Substitutions in a minibinder against mitochondrial NADPH:adrenodoxin oxidoreductase

The target was mitochondrial NADPH:adrenodoxin oxidoreductase from Rhabditida (assigned by orthology to a C. elegans protein), possibly just one domain of it.

Target sequence: MFELNSERLSLYCNVCLGRDVTYDELCKDYDAVVLAYGARRQKRLQIPNIQSKNVFSGGDFVSWYNAVPNMKAPNLDSNRAVIIGVGNVALDCCRILLSANSDRIIKSDMPTDILEHLSKSRINHVTIIGRRGPL

Starting binder: DEESLLERFRRLAEEFGNLEKLVESFEQMLEMMEVTEESANYFVEIAELGGLISEEQAKKFFEVIEEYFKELNQ

The predicted pose of the binder on its target:
């Protein structure tokens, strides 16, 4: 298992979910859980209590801030977020969460309602967990 | 015999010093996903936003990525 830590970002690689860390532990240790390991894997894992307002799909989050119609705004009133997965969706989500209150995102072409929601974010640390395949 | 993106990152990190763990994390990412120009840029961006590298350092890494993928597409 590899780890890299900073004030605002942590990266953990080669993590076996269910062996090295459990979903219950992640929900205990983090205020928000972002599932970003692909739509097919999300269906297979079918996590109980996924309707918790602090667990959401990375794909839905990306769709939301890209102004896809009928997407619900996620709950960002939390401090520590974990993103499960590594890939373009996971990295994009991380980028947006880390920049939510920055001048960088205010100057973007995002619609005003999305910018306002992001500006209320209290997330100050993002962890990315990249899982290792079965072997 | 072209230098890989990882080798270019490693050389640049050595010039800055104290970025060995950043390059190692990029190497780990290469083992877990297909790296494109977009994902490589995202990695550098989150490293900057996360406080692992400065804005000036990030600009240099972005330049390396751009040059690498230009060469790859030629």
């Amino acid at each position: 298992m590899f780890e890299l830590n900073s004030e605002r970002l942590s990266l953990y690689c080669n993590v076996c979910l269910g062996r090295d860390v459990t979903y219950d532990e992640l929900c205990k240790d983090y205020d928000a859980v972002v599932l970003a390991y692909g739509a097919r894997r999300q269906k297979r894992l079918q996590i109980p209590n996924i309707q918790s307002k602090n667990v959401f799909s990375g794909g839905d989050f990306v769709s939301w801030y890209n102004a896809v119609p009928n997407m619900k705004a996620p709950n960002l009133d939390s401090n520590r977020a974990v993103i499960i997965g590594v890939g373009n969706v996971a990295l994009d989500c991380c980028r947006i969460l880390l920049s939510a209150n920055s001048d960088r995102i205010i100057k973007s072409d995002m619609p005003t309602d999305i910018l306002e929601h992001l500006s209320k974010s209290r997330i100050n640390h993002v962890t990315i967990i990249g899982r290792r395949g079965p072997l | 015999d072209e230098e890989s993106l990882l080798e270019r990152f490693r050389r640049l990190a050595e010039e800055f010093g104290n970025l060995e763990k950043l390059v190692e994390s990029f190497e780990q990412m290469l083992e877990m996903m297909e790296v494109t120009e977009e994902s490589a840029n995202y990695f550098v961006e989150i490293a900057e936003l996360g406080g692992l590298i400065s804005e000036e350092q990030a600009k240099k890494f972005f330049e390396v990525i751009e040059e690498y993928f230009k060469e790859l597409n030629q």

Every structure and outcome here was computed, and none was confirmed by experiment.

Mutant 1. As a result of Glu24Lys, Glu45Asp and Leu49Val, much predicted affinity was lost against the starting design, which remained the reference. In the binder's third helix, Leu49 had lain against the target's Arg95, Leu98, Ser99 and Arg104, whereas the shorter valine reached only Leu98. Asp45 still touched target Arg95 and added a salt bridge to Arg104, and Lys24, in the second helix, stayed on target Phe2. The reduced packing at 49 was a plausible cause, though untested alone.

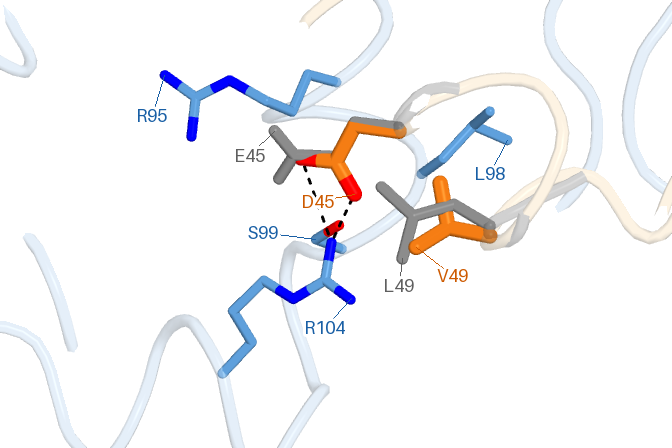
Leu49Val and Glu45Asp near target Arg95, Leu98, Ser99 and Arg104, with old side chains gray, new ones orange and target residues blue. In every panel, a dashed line is a polar contact in that particular model; the discussion ignores those that don't recur across predictions.

Mutant 2. Put simply, Glu45Trp made the modelled binder stick less tightly. Tryptophan rested on the target's Arg95 just as glutamate had, so the contacts alone did not explain the drop. A likely reason was the removal of a negative charge near the target's Arg95 and Arg104.

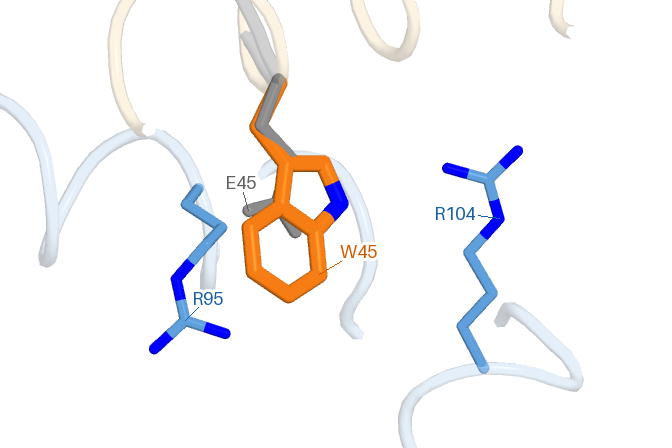
Glu45Trp with target Arg95 and Arg104.

Mutant 3. Basically, Gly50Ala pushed predicted binding upward, and this mutant became the reference. Glycine, late in the third helix, had made a backbone hydrogen bond to the target's Ser6; alanine packed against target Leu9 instead. Binder Glu45 gained a salt bridge to target Arg95 and binder Ile46 reached target Leu91, while binder Leu52 eased away from target Leu4 and Ser6. The methyl group probably supplied useful hydrophobic contact, and may also have steadied the helix.

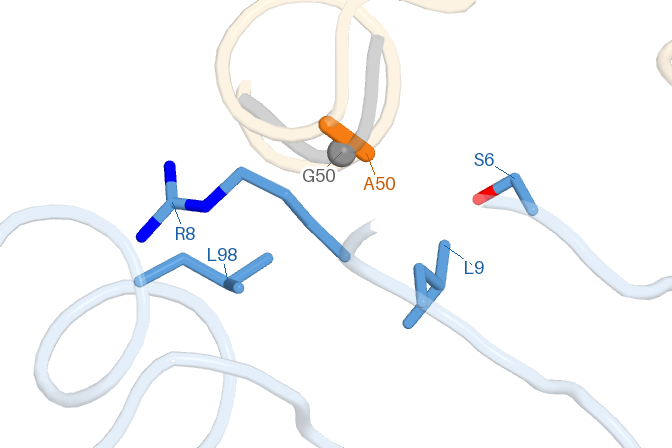
Gly50Ala with target Ser6, Arg8, Leu9 and Leu98.

Mutant 4. When Glu38Arg was introduced, the computed verdict for binding was essentially no change, and the reference was kept. Glutamate, early in the third helix, had hydrogen-bonded to the target's Asn88, which arginine only grazed. Since even a charge reversal was tolerated, that bond seemed to contribute little.

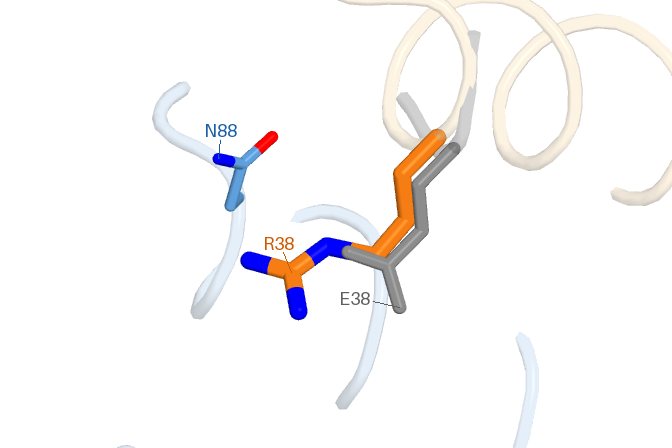
Glu38Arg with target Asn88.

Mutant 5. With Glu45Lys engineered into the binder, the target was predicted to find it a far looser partner. The salt bridge to the target's Arg95 disappeared and the binder adopted a different pose, with lysine against target Leu91. Repulsion from the nearby arginines would fit the series so far: neutral tryptophan had hurt, and a positive residue hurt badly.

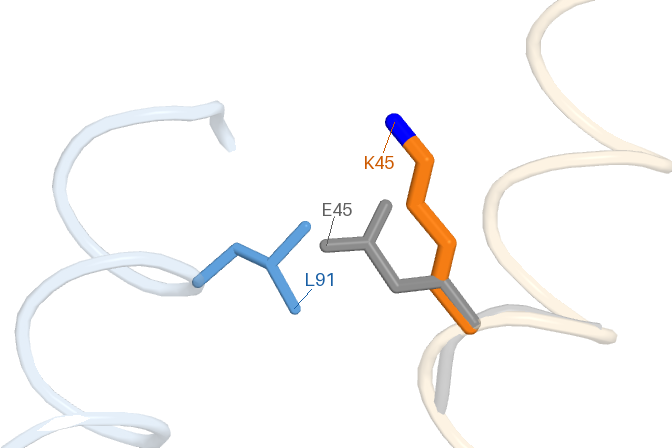
Glu45Lys with target Leu91, the old binder laid onto the new pose.

Mutant 6. The variant carrying Leu22Phe, Glu24Lys and Met29Ser behaved as a compromised binder in the prediction. In the second helix, Met29 had packed on the target's Leu91, while the small, polar serine merely brushed target Leu11 and Cys13. Phe22 found no stable contact, and Lys24 remained on target Phe2. Binder Lys21 also lost its hold on target Phe2 and the Glu3 backbone. Either loss could have mattered.

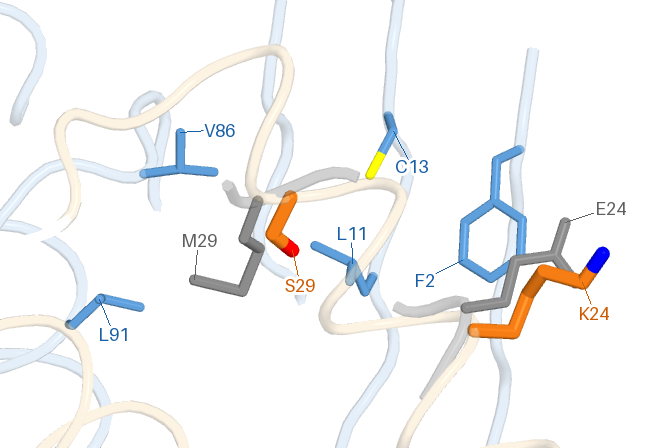
Met29Ser and Glu24Lys with target Phe2, Leu11, Cys13, Val86 and Leu91.

Mutant 7. As a result of Glu24Gln, predicted affinity was neither gained nor lost to any real extent, so the reference stood. Glutamine lay against the target's Phe2 as glutamate had, although binder Lys21 slipped off target Leu4. A negative charge at 24 was apparently unnecessary.

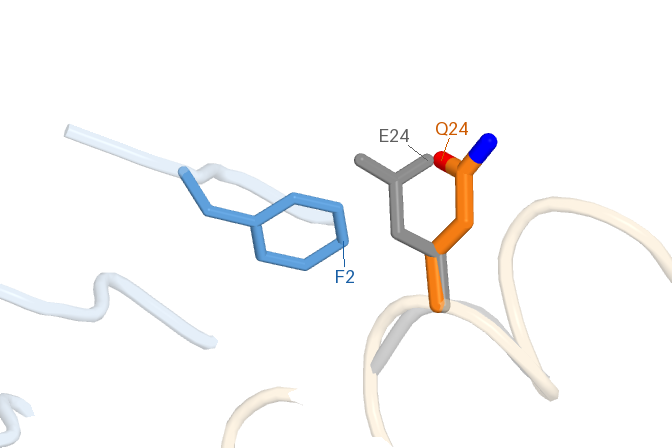
Glu24Gln with target Phe2.

Mutant 8. Put simply, Lys21Arg left the binder predicted to stick about as before, and it was not adopted. From the second helix, arginine preserved the packing on the target's Phe2 and the hydrogen bond to its Glu3 backbone, giving up only target Leu4. Both long, basic side chains seemed able to serve this strand.

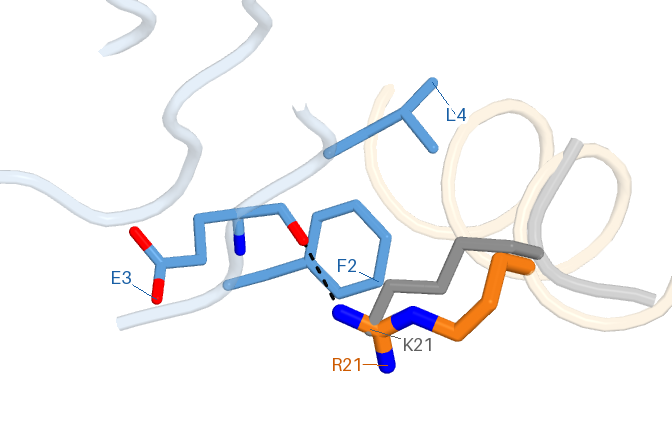
Lys21Arg with target Phe2, Glu3 and Leu4.

Mutant 9. Basically, Leu22Tyr, Gln28Lys and Leu52Ile together pushed computed binding nowhere, and none was kept. Lys28, in the second helix, retained glutamine's packing on the target's Phe2 and Cys13 but not its hydrogen bond to Asn14. Ile52, in the loop after the third helix, settled onto target Leu4 and Ser6, while Tyr22 had no lasting contact. Binder Glu45 lost its salt bridge to target Arg95, and the backbone of binder Ser39 bonded to target Asn88. Gains and losses may have cancelled.

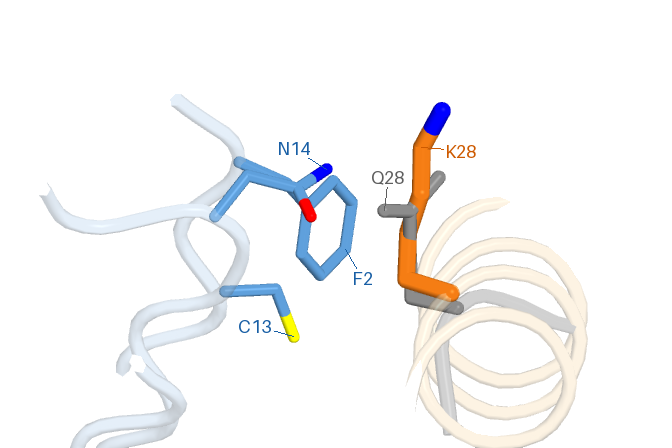
Gln28Lys with target Phe2, Cys13 and Asn14.

Mutant 10. When Glu24Lys, Ser25Thr and Ala50Gly were introduced, the predicted verdict was impairment. Restoring glycine reversed the earlier rearrangement: the bond to the target's Ser6 returned, while the binder lost its contacts from Ala50 to target Leu9, Ile46 to target Leu91 and, as a salt bridge, Glu45 to target Arg95. Lys24 stayed on target Phe2, and Thr25 extended beyond it to Leu4 and Leu11. Given mutant 3, the reversion probably explained at least part of the decline.

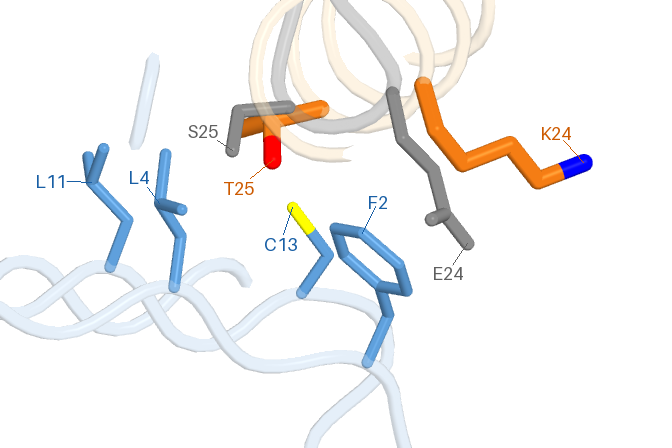
Ser25Thr and Glu24Lys with target Phe2, Leu4, Leu11 and Cys13.

Mutant 11. With Met33Trp, Tyr42Trp and Ala50Gln engineered in, the target was expected to find the binder a much looser partner. No reliable docked arrangement emerged, so the new contacts could not be read. In the reference, the binder's loop residue Met33 had covered target Val86, Gly87 and Leu91, and its third-helix Tyr42 had covered target Asn88, Leu91, Asp92 and Arg95. All three replacements were larger, which suggested crowding without identifying a culprit.

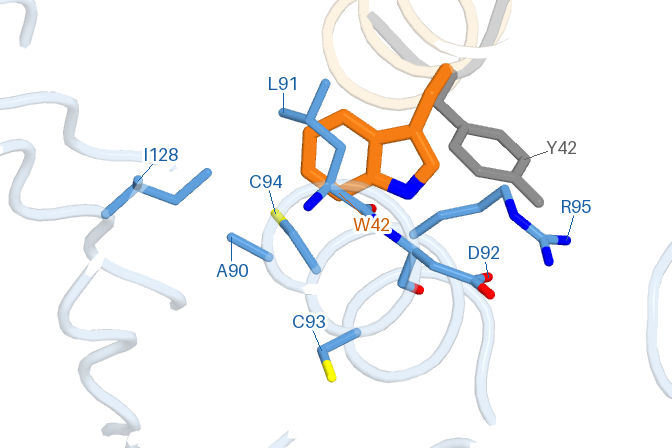
Tyr42Trp laid onto the earlier design's pose, with target residues including Leu91, Asp92, Cys94 and Arg95.

Mutant 12. Variant Glu38Gly behaved in the model as a binder roughly equivalent to the reference, which was retained. Removing the side chain abolished the hydrogen bond to the target's Asn88, leaving only a marginal contact. This supported the reading that the bond was dispensable.

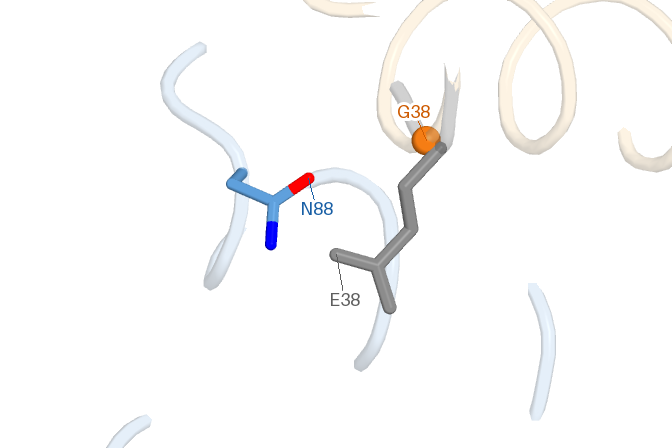
Glu38Gly with target Asn88.

Mutant 13. As a result of Glu24Asp, Met32Leu and Glu38Gln, computed affinity neither rose nor fell appreciably, and the reference stayed. Late in the second helix, Leu32 kept methionine's packing on the target's Val86 and Gly130 and exchanged Cys13 for Arg132. Asp24 still met target Phe2, and Gln38 hardly reached target Asn88. Swapping one hydrophobic residue for another at 32 appeared tolerable in this combination.

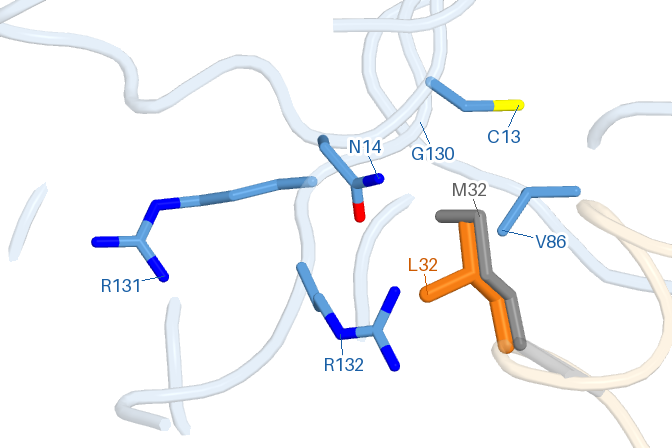
Met32Leu with target Cys13, Val86, Gly130 and Arg132.

Mutant 14. Put simply, Asp1Gly, Ser25Ala and Met32Glu were predicted to make the binder stick more tightly, and all three passed into the new reference. Glu32 gave up the target's Cys13 but still packed on Val86 and Gly130, and added hydrogen bonds to the target backbone at Asn14 and Arg131. Ala25 touched target Phe2 as serine had, and the binder's first residue remained uninvolved. A carboxylate is a good acceptor for backbone amides, making Glu32 an attractive explanation, but alanine's helix preference could also have helped.

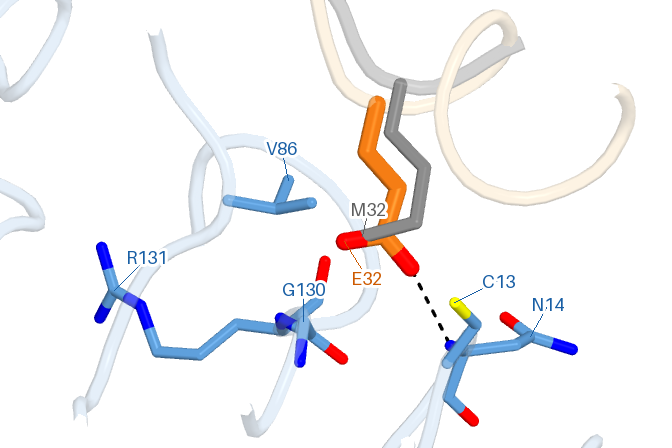
Met32Glu with target Cys13, Asn14, Val86, Gly130 and Arg131.

Mutant 15. Basically, Glu24Lys, Glu38Tyr and Ile46Val pushed modelled binding sharply downward. Val46, one carbon smaller than isoleucine, held the target's Leu9, Cys94 and Arg95 but fell short of Leu91. Tyr38 left target Asn88. Lys24 stayed on target Phe2, but binder Lys21 and Gln28 both came off it, and Lys21 lost its bond to the target's Glu3 backbone. Given the earlier tolerance at 38, weaker packing at 46 or disturbance around Lys24 seemed the likelier causes.

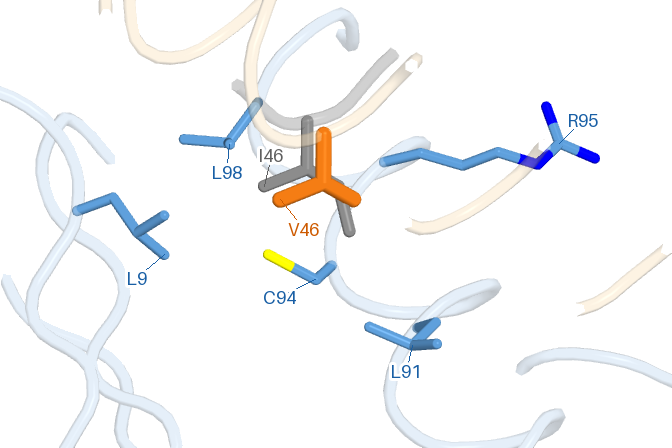
Ile46Val with target Leu9, Leu91, Cys94, Arg95 and Leu98.

Mutant 16. When Ala25Tyr, Tyr42Leu and Leu52Arg were introduced, the computed verdict was severe impairment. Leu42, lacking a hydroxyl, lost tyrosine's hydrogen bond to the target's Asp92, along with its contact to Asn88. Tyr25 spread across target Phe2, Leu4 and Leu11, while binder Lys21 lost its grip on that first strand, perhaps displaced by the ring. Arg52 packed on target Leu4 and Ser6 and bonded to the Asn5 backbone, but the added contacts evidently did not compensate.

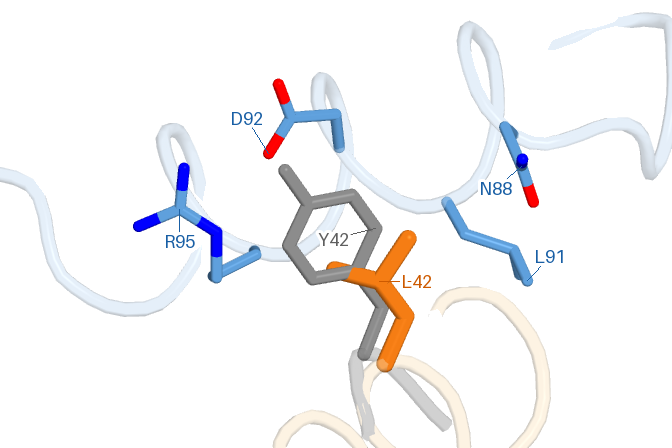
Tyr42Leu with target Asn88, Leu91, Asp92 and Arg95.

Mutant 17. With Glu38Arg engineered into the current reference, the target was predicted to find it an essentially unchanged partner, and it was not kept. Arginine made no persistent contact, and binder Tyr42 also drew away from the target's Asn88. As in mutant 4, little seemed to depend on that asparagine.

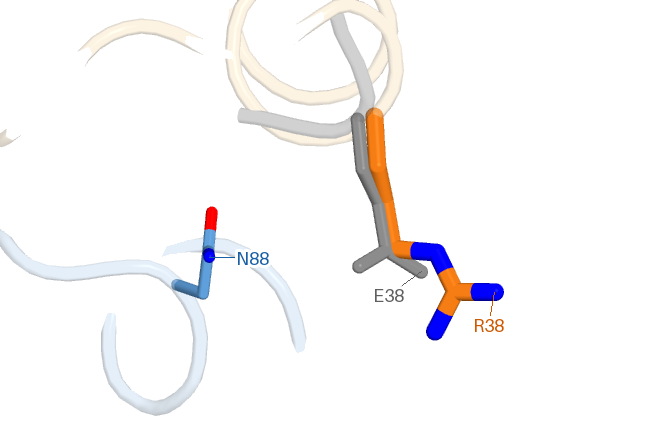
Glu38Arg with target Asn88.

Mutant 18. The variant combining Tyr42Asn, Glu45Asp and Phe62Val behaved as a weakened binder in the model. Asn42 hydrogen-bonded to the target's Asp92 and Arg95 but supplied none of the ring's packing, including that on Leu91. The shorter Asp45 kept a salt bridge to target Arg104 and lost the one to Arg95. Position 62, in the fourth helix, stayed off the interface, so any effect there was presumably indirect. Polar bonds at 42 may have been a poor exchange for an aromatic surface.

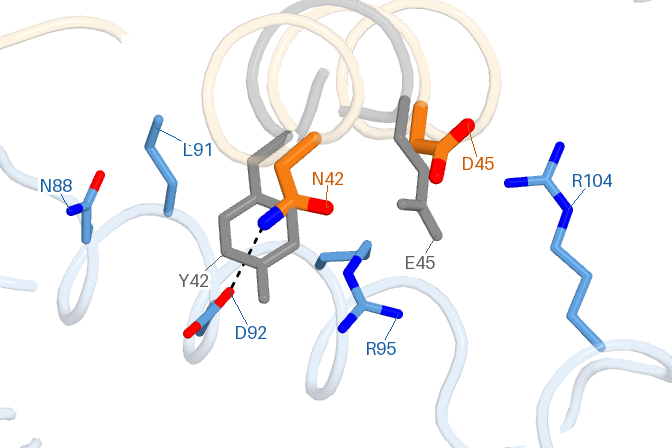
Tyr42Asn and Glu45Asp with target Asn88, Leu91, Asp92, Arg95 and Arg104.

The best design overall was mutant 14, carrying Asp1Gly, Ser25Ala, Met32Glu and Gly50Ala. It had a confidently modelled interface and was predicted to bind far better than the start.

Final binder: GEESLLERFRRLAEEFGNLEKLVEAFEQMLEEMEVTEESANYFVEIAELAGLISEEQAKKFFEVIEEYFKELNQ

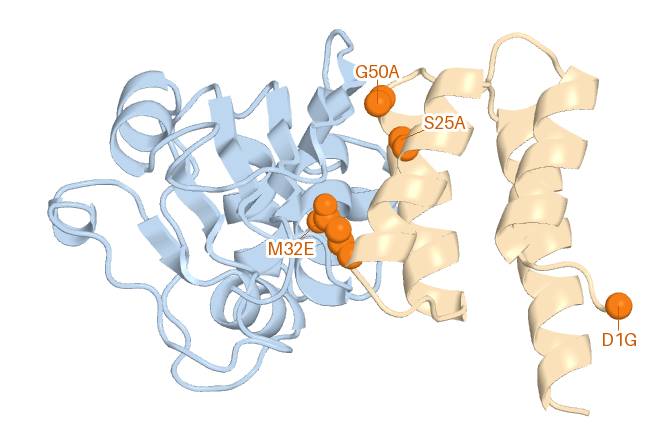
The final complex, with the target pale blue, the binder pale orange and the side chains that differ from the start as orange spheres.

For this target, the predictions favored a binder whose third helix combined hydrophobic packing with negative charge. The firmest evidence, from single substitutions, was for alanine over glycine at binder position 50, against target Leu9, and for glutamate at 45, facing target Arg95 and Arg104. Tryptophan and especially lysine at 45 were disfavored. Binder Glu48 also paired with target Arg104 but was never varied.

The predictions also favored keeping binder Tyr42, Ile46 and Leu49 along the target helix spanning Leu91 to Ser99, with Met29 and Met33 reaching target Leu91. Mutants that shrank 29, 42, 46 or 49, or enlarged 33, 42 and 50 together, all fared worse, though each carried several substitutions.

On the second helix, the favored pattern was lysine or arginine at 21 for the target's Glu3 backbone and, as a pair never separated, a small alanine at 25 on target Phe2 and glutamate at 32 for the target's Asn14 and Arg131 backbone. Lysine at 24 appeared only in poorer mutants, so it looked best avoided despite never being tested alone. Position 38 accepted arginine or glycine with little predicted effect, making it the freest interface position tried.